The starting design is a helical minibinder of 74 residues that lays its second and third helices across the β-sheet of a bacterial SnoaL-like polyketide cyclase. Nothing here is measured: all structures and outcomes are computed predictions.

Target sequence: MTTSESEVREVFERYIEALNAHDFDRMTEFVHDELVENGKPVTREDIIAELKAHGDSVPDFTWRVQDIAVDGDRVAARLYNKGTHTKEWLGVAPTGATLEFAEYSFHKVRDGRFYEMNYLIDAQAVQRQLGA

Starting binder: SMVEMIMAMVEQYLKDGKEDIAKVQNKGYRRVLQQVLKEIKDKYENGLTPPLASLQELIFLSNVVNDVLEDAKK

Structure prediction before any mutation:
Amino acid sequence: MTTSESEVREVFERYIEALNAHDFDRMTEFVHDELVENGKPVTREDIIAELKAHGDSVPDFTWRVQDIAVDGDRVAARLYNKGTHTKEWLGVAPTGATLEFAEYSFHKVRDGRFYEMNYLIDAQAVQRQLGA
Amino acid sequence: SMVEMIMAMVEQYLKDGKEDIAKVQNKGYRRVLQQVLKEIKDKYENGLTPPLASLQELIFLSNVVNDVLEDAKK
């Protein structure tokens, strides 16, 4: 099965739409049942559980695509994330402040779904905003 | 120490990866790669990266840069 660059871009864009709708069970459309996340073997169920826990803690969280490029079966994106945590996060009680930070996502697509996901958040920006 | 070793490895990836990424033919993919490297490098040079963030950066760089290197062998 051949995955074109426009299909790779569409998978990523629809994945972000599902994330912003907080419809995390839709990961069945975007990730394989087993994949590698930041170098670690995980399952789709692991991804869904992580996203649901995050959504519970930050119910207004959004992912905004600032830049995106596709090269064959690979997508690279810079995201700008925003949210107000309502529960303890990273050892810090909620402050009511909205966090804003960059994220880079470098993912690989096979058969219309991610089989490898590599992302990095601006951890210093997050820690600074949480007062750590 | 382990922290110093991880930071040295990040620094080496930033140095070597810059040259390898410059050879990426896809202009847009190259741009995003160069941007993430620059942002990591700027934070590292300012001495603001805590040890856990350095490990996460190393894992990220290793996966992303090695992917570029493996693709170039084709």
């Amino acid at each position: 099965m051949t995955t074109s660059e426009s299909e790779v871009r569409e998978v990523f864009e629809r994945y972000i739409e599902a994330l912003n709708a907080h419809d995390f069970d839709r990961m069945t459309e975007f990730v394989h049942d087993e994949l590698v996340e930041n170098g670690k073997p995980v399952t789709r169920e692991d991804i869904i559980a992580e996203l649901k826990a995050h959504g519970d803690s930050v119910p207004d969280f959004t992912w905004r695509v600032q830049d995106i490029a596709v090269d064959g079966d690979r997508v690279a994106a810079r995201l700008y994330n925003k949210g107000t945590h309502t529960k303890e996060w990273l050892g810090v009680a909620p402050t009511g402040a909205t966090l804003e930070f960059a994220e880079y996502s470098f993912h690989k697509v096979r058969d219309g779904r991610f089989y490898e996901m590599n992302y990095l958040i601006d951890a210093q920006a997050v820690q600074r905003q949480l007062g750590a | 120490s382990m922290v110093e070793m991880i930071m040295a490895m990040v620094e080496q990836y930033l140095k070597d990866g810059k040259e390898d990424i410059a050879k990426v033919q896809n202009k847009g993919y190259r741009r995003v790669l160069q941007q993430v490297l620059k942002e990591i490098k700027d934070k590292y040079e300012n001495g603001l990266t805590p040890p856990l963030a350095s490990l996460q950066e190393l894992i990220f760089l290793s996966n992303v840069v090695n992917d570029v290197l493996e693709d170039a062998k084709k």

The binder's Tyr29, Val32, Leu33 and Val36 in helix 2, with Phe60 and Val64 in helix 3, cover a largely nonpolar patch around the target's Ala76, Tyr104 and Phe106. Salt bridges line the rim. Each candidate is made from, and compared with, the best design so far, called the incumbent. Mutated residues always belong to the binder, and the partners they touch to the target.

The first candidate changes Gly28 to Trp, Lys43 to Tyr and Glu57 to Tyr. The original residues respectively graze Ala69, pair with Asp122 and rest on Leu120. The predicted result is a large loss of binding. No reliable placement emerges, so the loss cannot be assigned to any one aromatic ring.

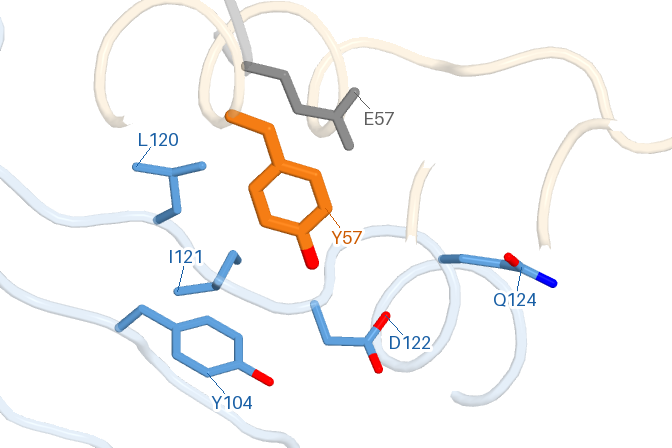
Glu57 to Tyr, with the old side chain gray, the new one orange and target residues, including Leu120 and Asp122, blue. The close-ups each come from a single predicted structure, whose polar contacts are dashed; the discussion ignores those that don't recur across predictions.

Glu57 to Asp shortens the helix 3 side chain that lies against Leu120. This candidate is likely to bind about as well as the incumbent, which stays. Asp57 hardly reaches Leu120, and the binder's Glu39 and Lys43 lose their salt bridges, suggesting some slack along this rim.

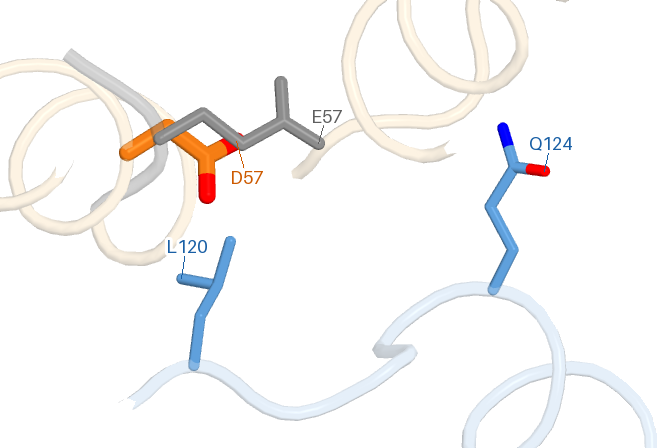
Glu57 to Asp beside the target's Leu120 and Gln124.

Val32 to Ile enlarges a helix 2 residue seated on Ala76, Ala77, Tyr104 and Phe106. The computed outcome is improved binding, and the candidate becomes the incumbent. Isoleucine keeps those partners and adds the target's Asp67, Ile68 and Ala69, so its extra carbon plausibly fills space left open in this design.

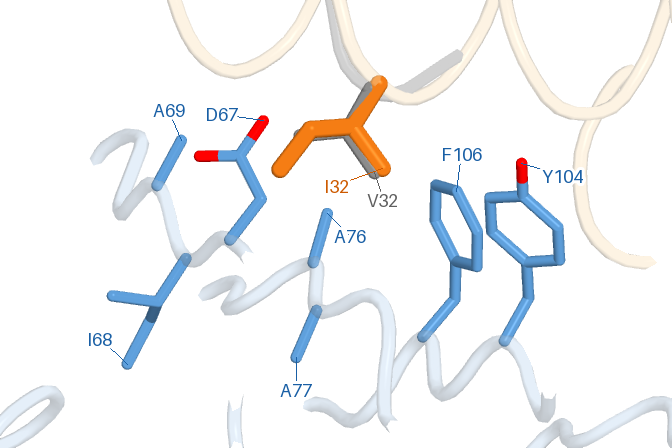
Val32 to Ile among the target's Ala69, Ala76, Tyr104 and Phe106.

Asn26 to Tyr, Glu39 to Trp and Asn63 to Ser replace residues that hydrogen-bond to the Val70 backbone, Tyr104 and Asn118, respectively; Glu39 also pairs with Arg78. Together they are expected to lower affinity sharply. The binder cannot be placed with confidence, perhaps because several polar anchors change at once.

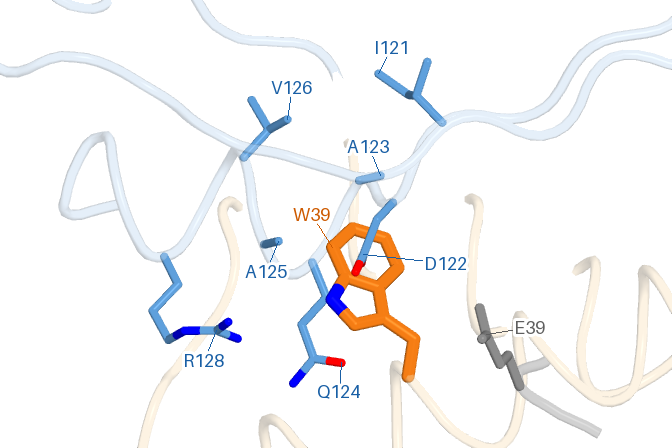
Glu39 to Trp, overlaid on the earlier pose, near the target's Ile121, Asp122 and Gln124.

Leu33 to Ser, Gln35 to Arg and Ile40 to Asn alter helix 2 where it meets Phe106, Tyr104 and Leu120. The combination probably impairs binding severely. Its position on the target is uncertain, and trading two hydrophobic side chains for polar ones is a plausible cause.

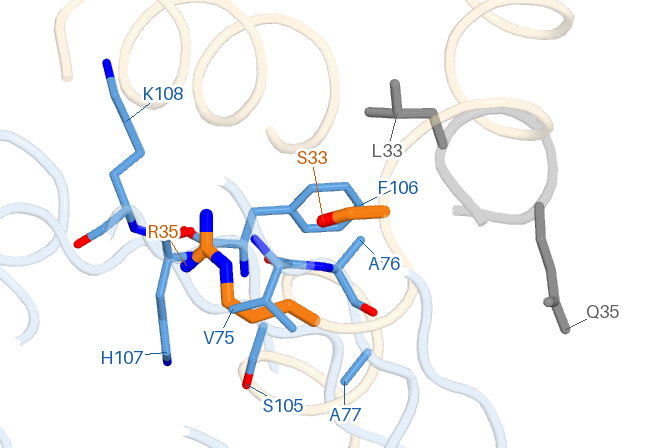
Gln35 to Arg and Leu33 to Ser, overlaid on the earlier pose, near the target's Ala76 and Phe106.

Ile32 to Gln puts an amide at the site bounded by Ala76, Ala77, Tyr104 and Phe106. Modelled binding falls far below the incumbent's, with no dependable pose. An amide needs hydrogen-bond partners when it sheds water, and this patch probably offers too few.

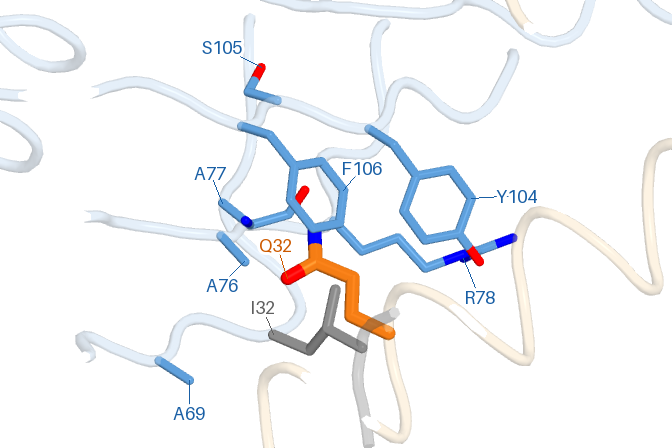
Ile32 to Gln, overlaid on the earlier pose, with the target's Ala76, Tyr104 and Phe106.

Ile32 to Glu presents a carboxylate to the same alanines and aromatic rings. This candidate is likely to bind far less avidly. The binder adopts a different pose in which Glu32 has no lasting contact, presumably because burying the charge is too costly.

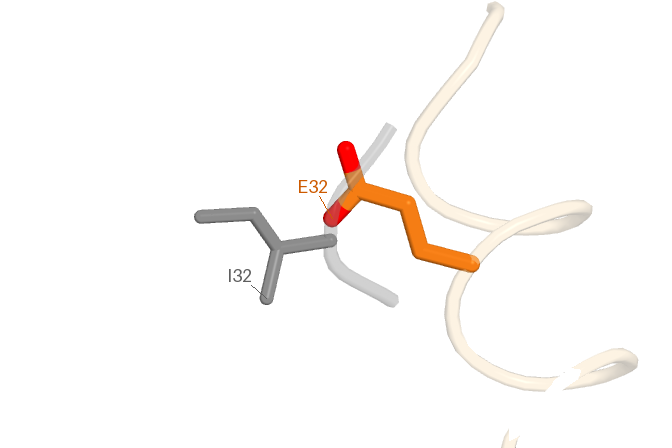
Ile32 to Glu, with the old binder laid onto the new pose and no target residue near enough to draw.

Arg31 to Tyr, Ile32 to His and Phe60 to Leu affect a salt bridge to the target's Asp67, the central patch, and helix 3 packing on Phe106 and Asn118 through Leu120. The predicted outcome is a large loss. No trustworthy complex results, and lost charge pairing, added polarity or reduced bulk could each contribute.

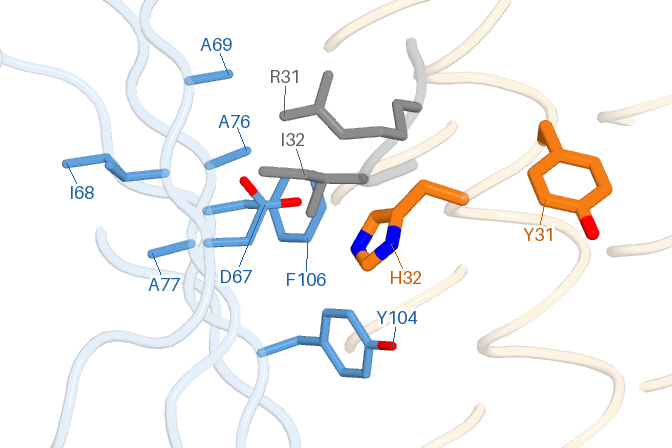
Ile32 to His and Arg31 to Tyr, overlaid on the earlier pose, with the target's Asp67, Ala76 and Tyr104.

The next candidate combines Met7 to Lys, Val36 to Leu and Asp67 to Ser. Met7, in helix 1, has no regular partner, Val36 touches Tyr104 and Phe106, and the binder's Asp67 pairs with Arg74 and Lys108. These mutations are expected to raise affinity greatly, and all three carry forward.

Leu36 keeps both aromatic partners, reaches Leu120 and adds a backbone hydrogen bond with Tyr104. Ser67 hydrogen-bonds to Arg74, while Lys7 stays off the interface. Elsewhere the binder's Leu48 gains a backbone hydrogen bond with Arg128, and its Gln35 and Ile40 lose packing. Fuller coverage of the aromatic patch may explain the gain, though no mutation is tested alone.

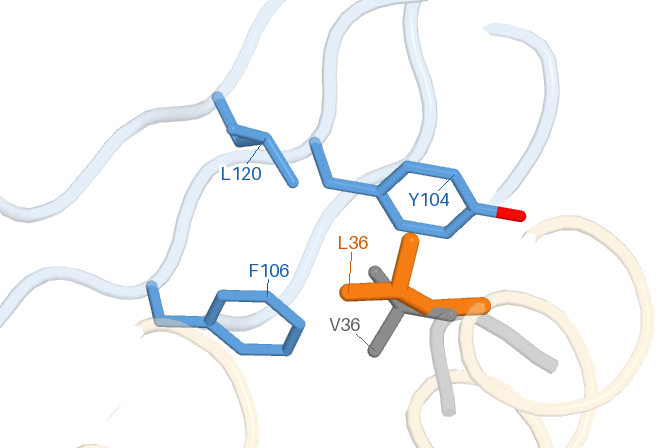
Val36 to Leu against the target's Tyr104, Phe106 and Leu120.

Asn26 to His, Ile32 to Val and Lys43 to Gln alter a loop's hydrogen bond to the Val70 backbone, the central packing and the salt bridge to Asp122. The set probably makes no difference to binding and is not kept. His26 preserves the hydrogen bond, Val32 covers a smaller area and Gln43 hydrogen-bonds to Asp122, so each seems an adequate substitute.

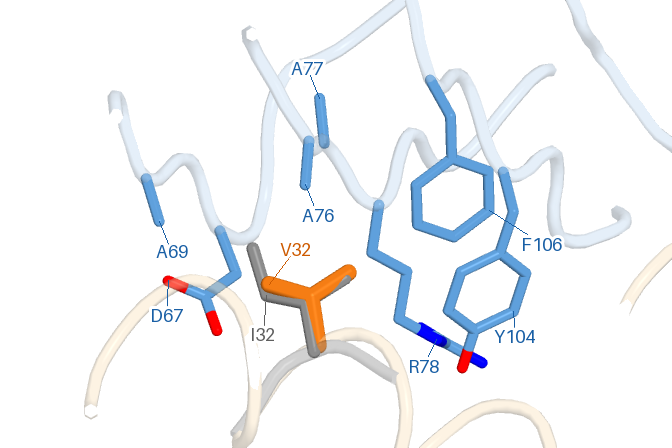
Ile32 to Val with the target's Ala69, Ala76, Tyr104 and Phe106.

Ile32 to Val alone trims the side chain that spans from Ala69 to Phe106. The computed result is parity, and isoleucine stays. Valine still touches Ala76, Tyr104 and Phe106. Isoleucine's earlier advantage appears to depend on context, perhaps mattering less with leucine one turn away at position 36.

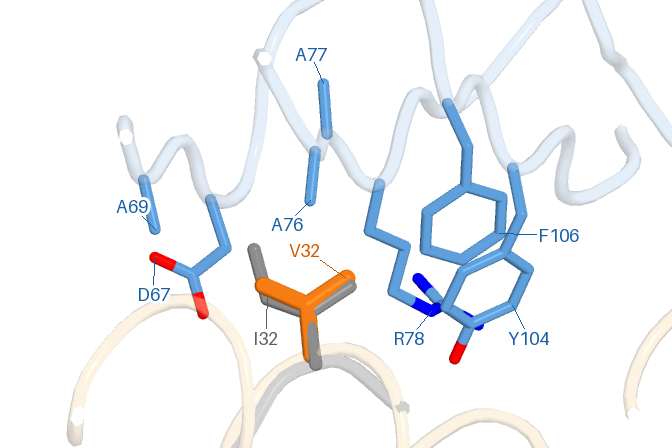
Ile32 to Val amid the target's Asp67, Ala76, Ala77 and Phe106.

Leu33 to Arg introduces a charge where helix 2 leans on Phe106. This candidate is likely to bind much more weakly. Arginine still touches the ring, but the pose shifts, and the binder loses contacts including Ile32 with Ala69 and Glu39 with Arg78. Accommodating the charged group probably disturbs the wider fit.

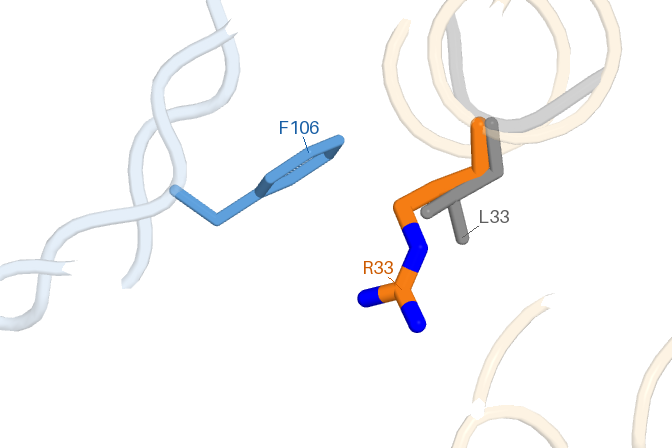
Leu33 to Arg beside the target's Phe106.

Gly28 to Trp, now alone, adds a large ring where helix 2 skims Ala69. The predicted outcome is no change, and glycine stays. Tryptophan also only brushes Ala69, suggesting that its bulk lies outside the interface. This points toward the tyrosines in the first candidate's loss, although the background differs.

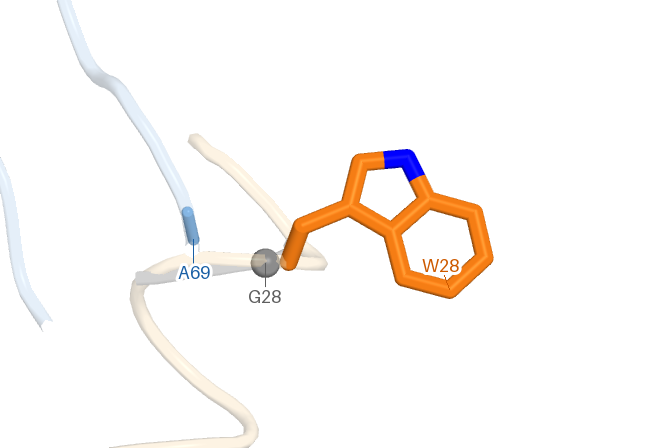
Gly28 to Trp next to the target's Ala69.

Gln35 to Val replaces a helix 2 residue now only lightly touching the target's Asp67, Arg78 and Tyr104. It is expected to leave affinity intact and is not adopted. Valine grazes Arg78 and Tyr104, consistent with a peripheral position that contributes little.

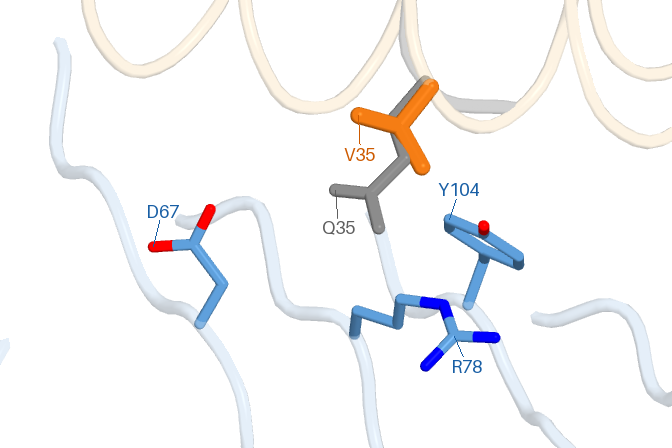
Gln35 to Val near the target's Asp67, Arg78 and Tyr104.

Met5 to Ala, Gly28 to Ala and Ser67 to Asp change a helix 1 residue without steady partners, the light contact with Ala69 and the hydrogen bonding to Arg74. Binding is probably unaffected, and the incumbent stands. The binder's Asp67 regains salt bridges to Arg74 and Lys108 but sits near the like-charged Glu116, effects that may offset each other. Serine thus seems unlikely to be the main source of the earlier gain.

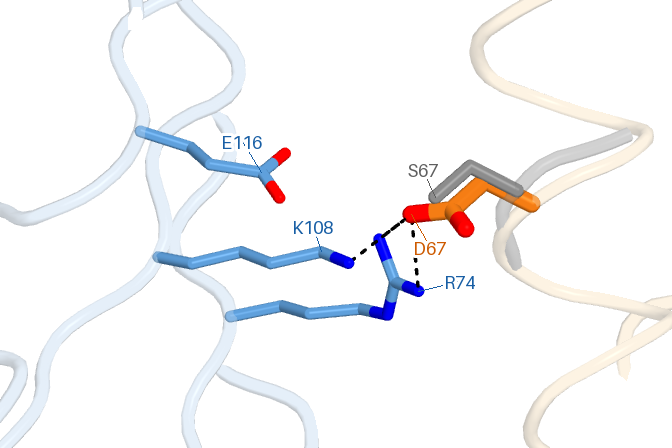
Ser67 to Asp with the target's Arg74, Lys108 and Glu116.

Leu36 to Phe places a ring where leucine meets Tyr104, Phe106 and Leu120. Modelled binding matches the incumbent's, and leucine remains. Phenylalanine retains the aromatic partners and backbone hydrogen bond but loses Leu120, so hydrophobic bulk here may matter more than that particular contact.

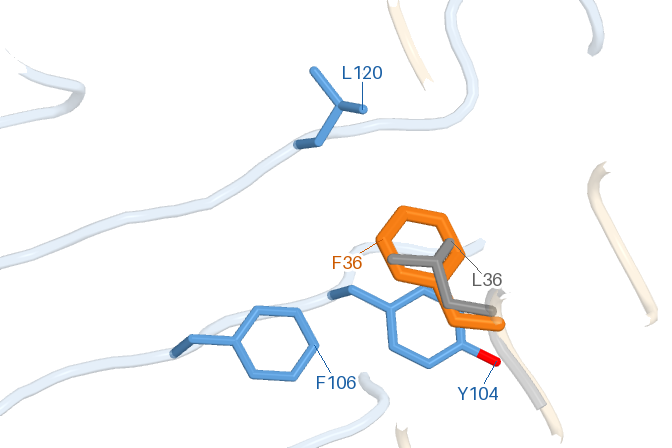
Leu36 to Phe with the target's Tyr104, Phe106 and Leu120.

Val64 to Gln makes a helix 3 neighbor of Phe106 polar. The candidate is likely to bind about as well as the incumbent and is set aside. Glutamine lies against both Phe106 and Asn118, perhaps near enough to the patch's edge for its amide to stay solvated.

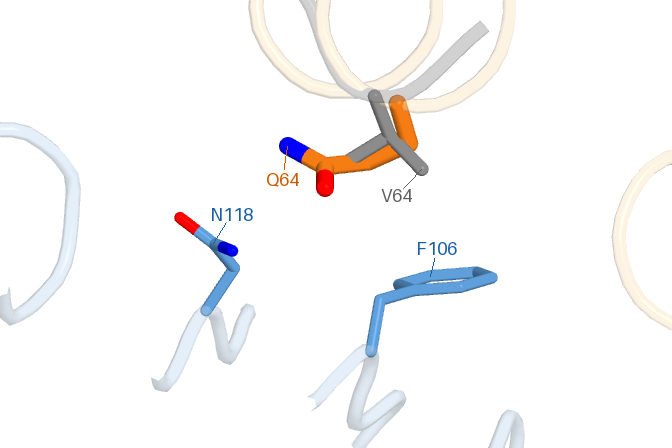
Val64 to Gln beside the target's Phe106 and Asn118.

Ile32 to Lys brings a positive charge to the seat on Ala76, Tyr104 and Phe106. The computed outcome is a large loss of binding. Lys32 finds no stable partner, the pose shifts, and the binder's Asn26, Arg31 and Leu36 each lose a contact. The site apparently rejects charge of either sign.

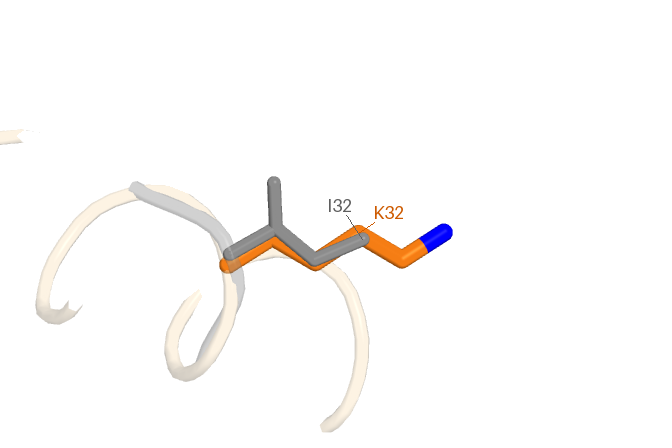
Ile32 to Lys, with the old binder laid onto the new pose and no target residue within drawing range.

Glu39 to Trp, Lys43 to Thr and Pro50 to Leu replace helix 2's salt bridges to Arg78 and Asp122 and a loop contact with Gln124. They are expected to lower affinity greatly. Trp39 lies across Tyr104, Leu120 and Ile121 and hydrogen-bonds to Asp122, while Thr43 meets Gln124, which Leu50 scarcely reaches. The new packing seemingly fails to repay the lost charge pairs and loop contact, but the individual effects cannot be separated.

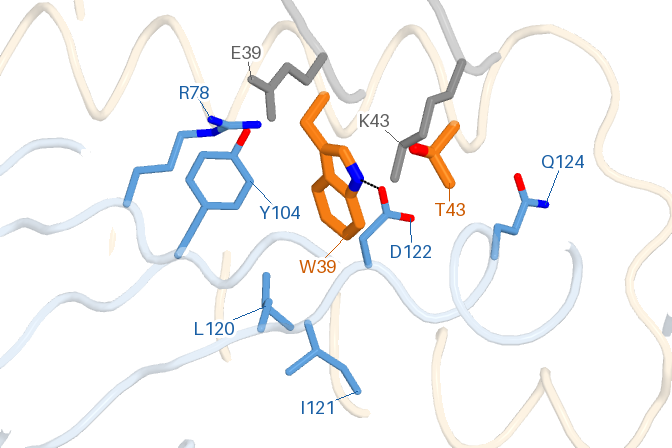
Glu39 to Trp and Lys43 to Thr near the target's Arg78, Tyr104, Asp122 and Gln124.

The best design overall carries Met7 to Lys, Val32 to Ile, Val36 to Leu and Asp67 to Ser. Its interface is confidently modelled, and it is predicted to bind far better than the start.

Final binder: SMVEMIKAMVEQYLKDGKEDIAKVQNKGYRRILQQLLKEIKDKYENGLTPPLASLQELIFLSNVVNSVLEDAKK

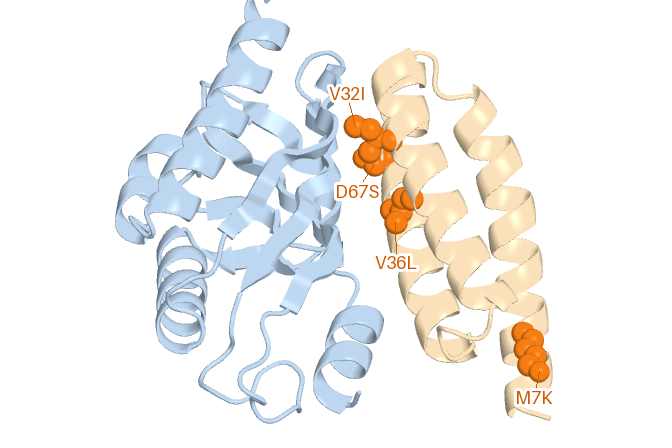
The final complex, with the target pale blue, the binder pale orange and side chains that differ from the start as orange spheres.

The predictions favor a binder that covers the target's Ala76, Tyr104 and Phe106 with a hydrophobic helical face: isoleucine or valine at position 32, leucine at 33, and leucine or phenylalanine at 36. The binder's Tyr29 and Phe60 complete that face, though neither is varied alone. Around it, the favored designs keep a hydrogen bond from position 26 to the target's Val70 backbone, glutamate at 39 facing Arg78, lysine or glutamine at 43 facing Asp122, and serine or aspartate at 67 facing Arg74. Binder positions 28, 35, 57 and 64 tolerate the single mutations tried. The changes to avoid are polar or charged side chains at 32, arginine at 33 and, less certainly, combinations that trade the rim's salt bridges for bulky aromatic rings.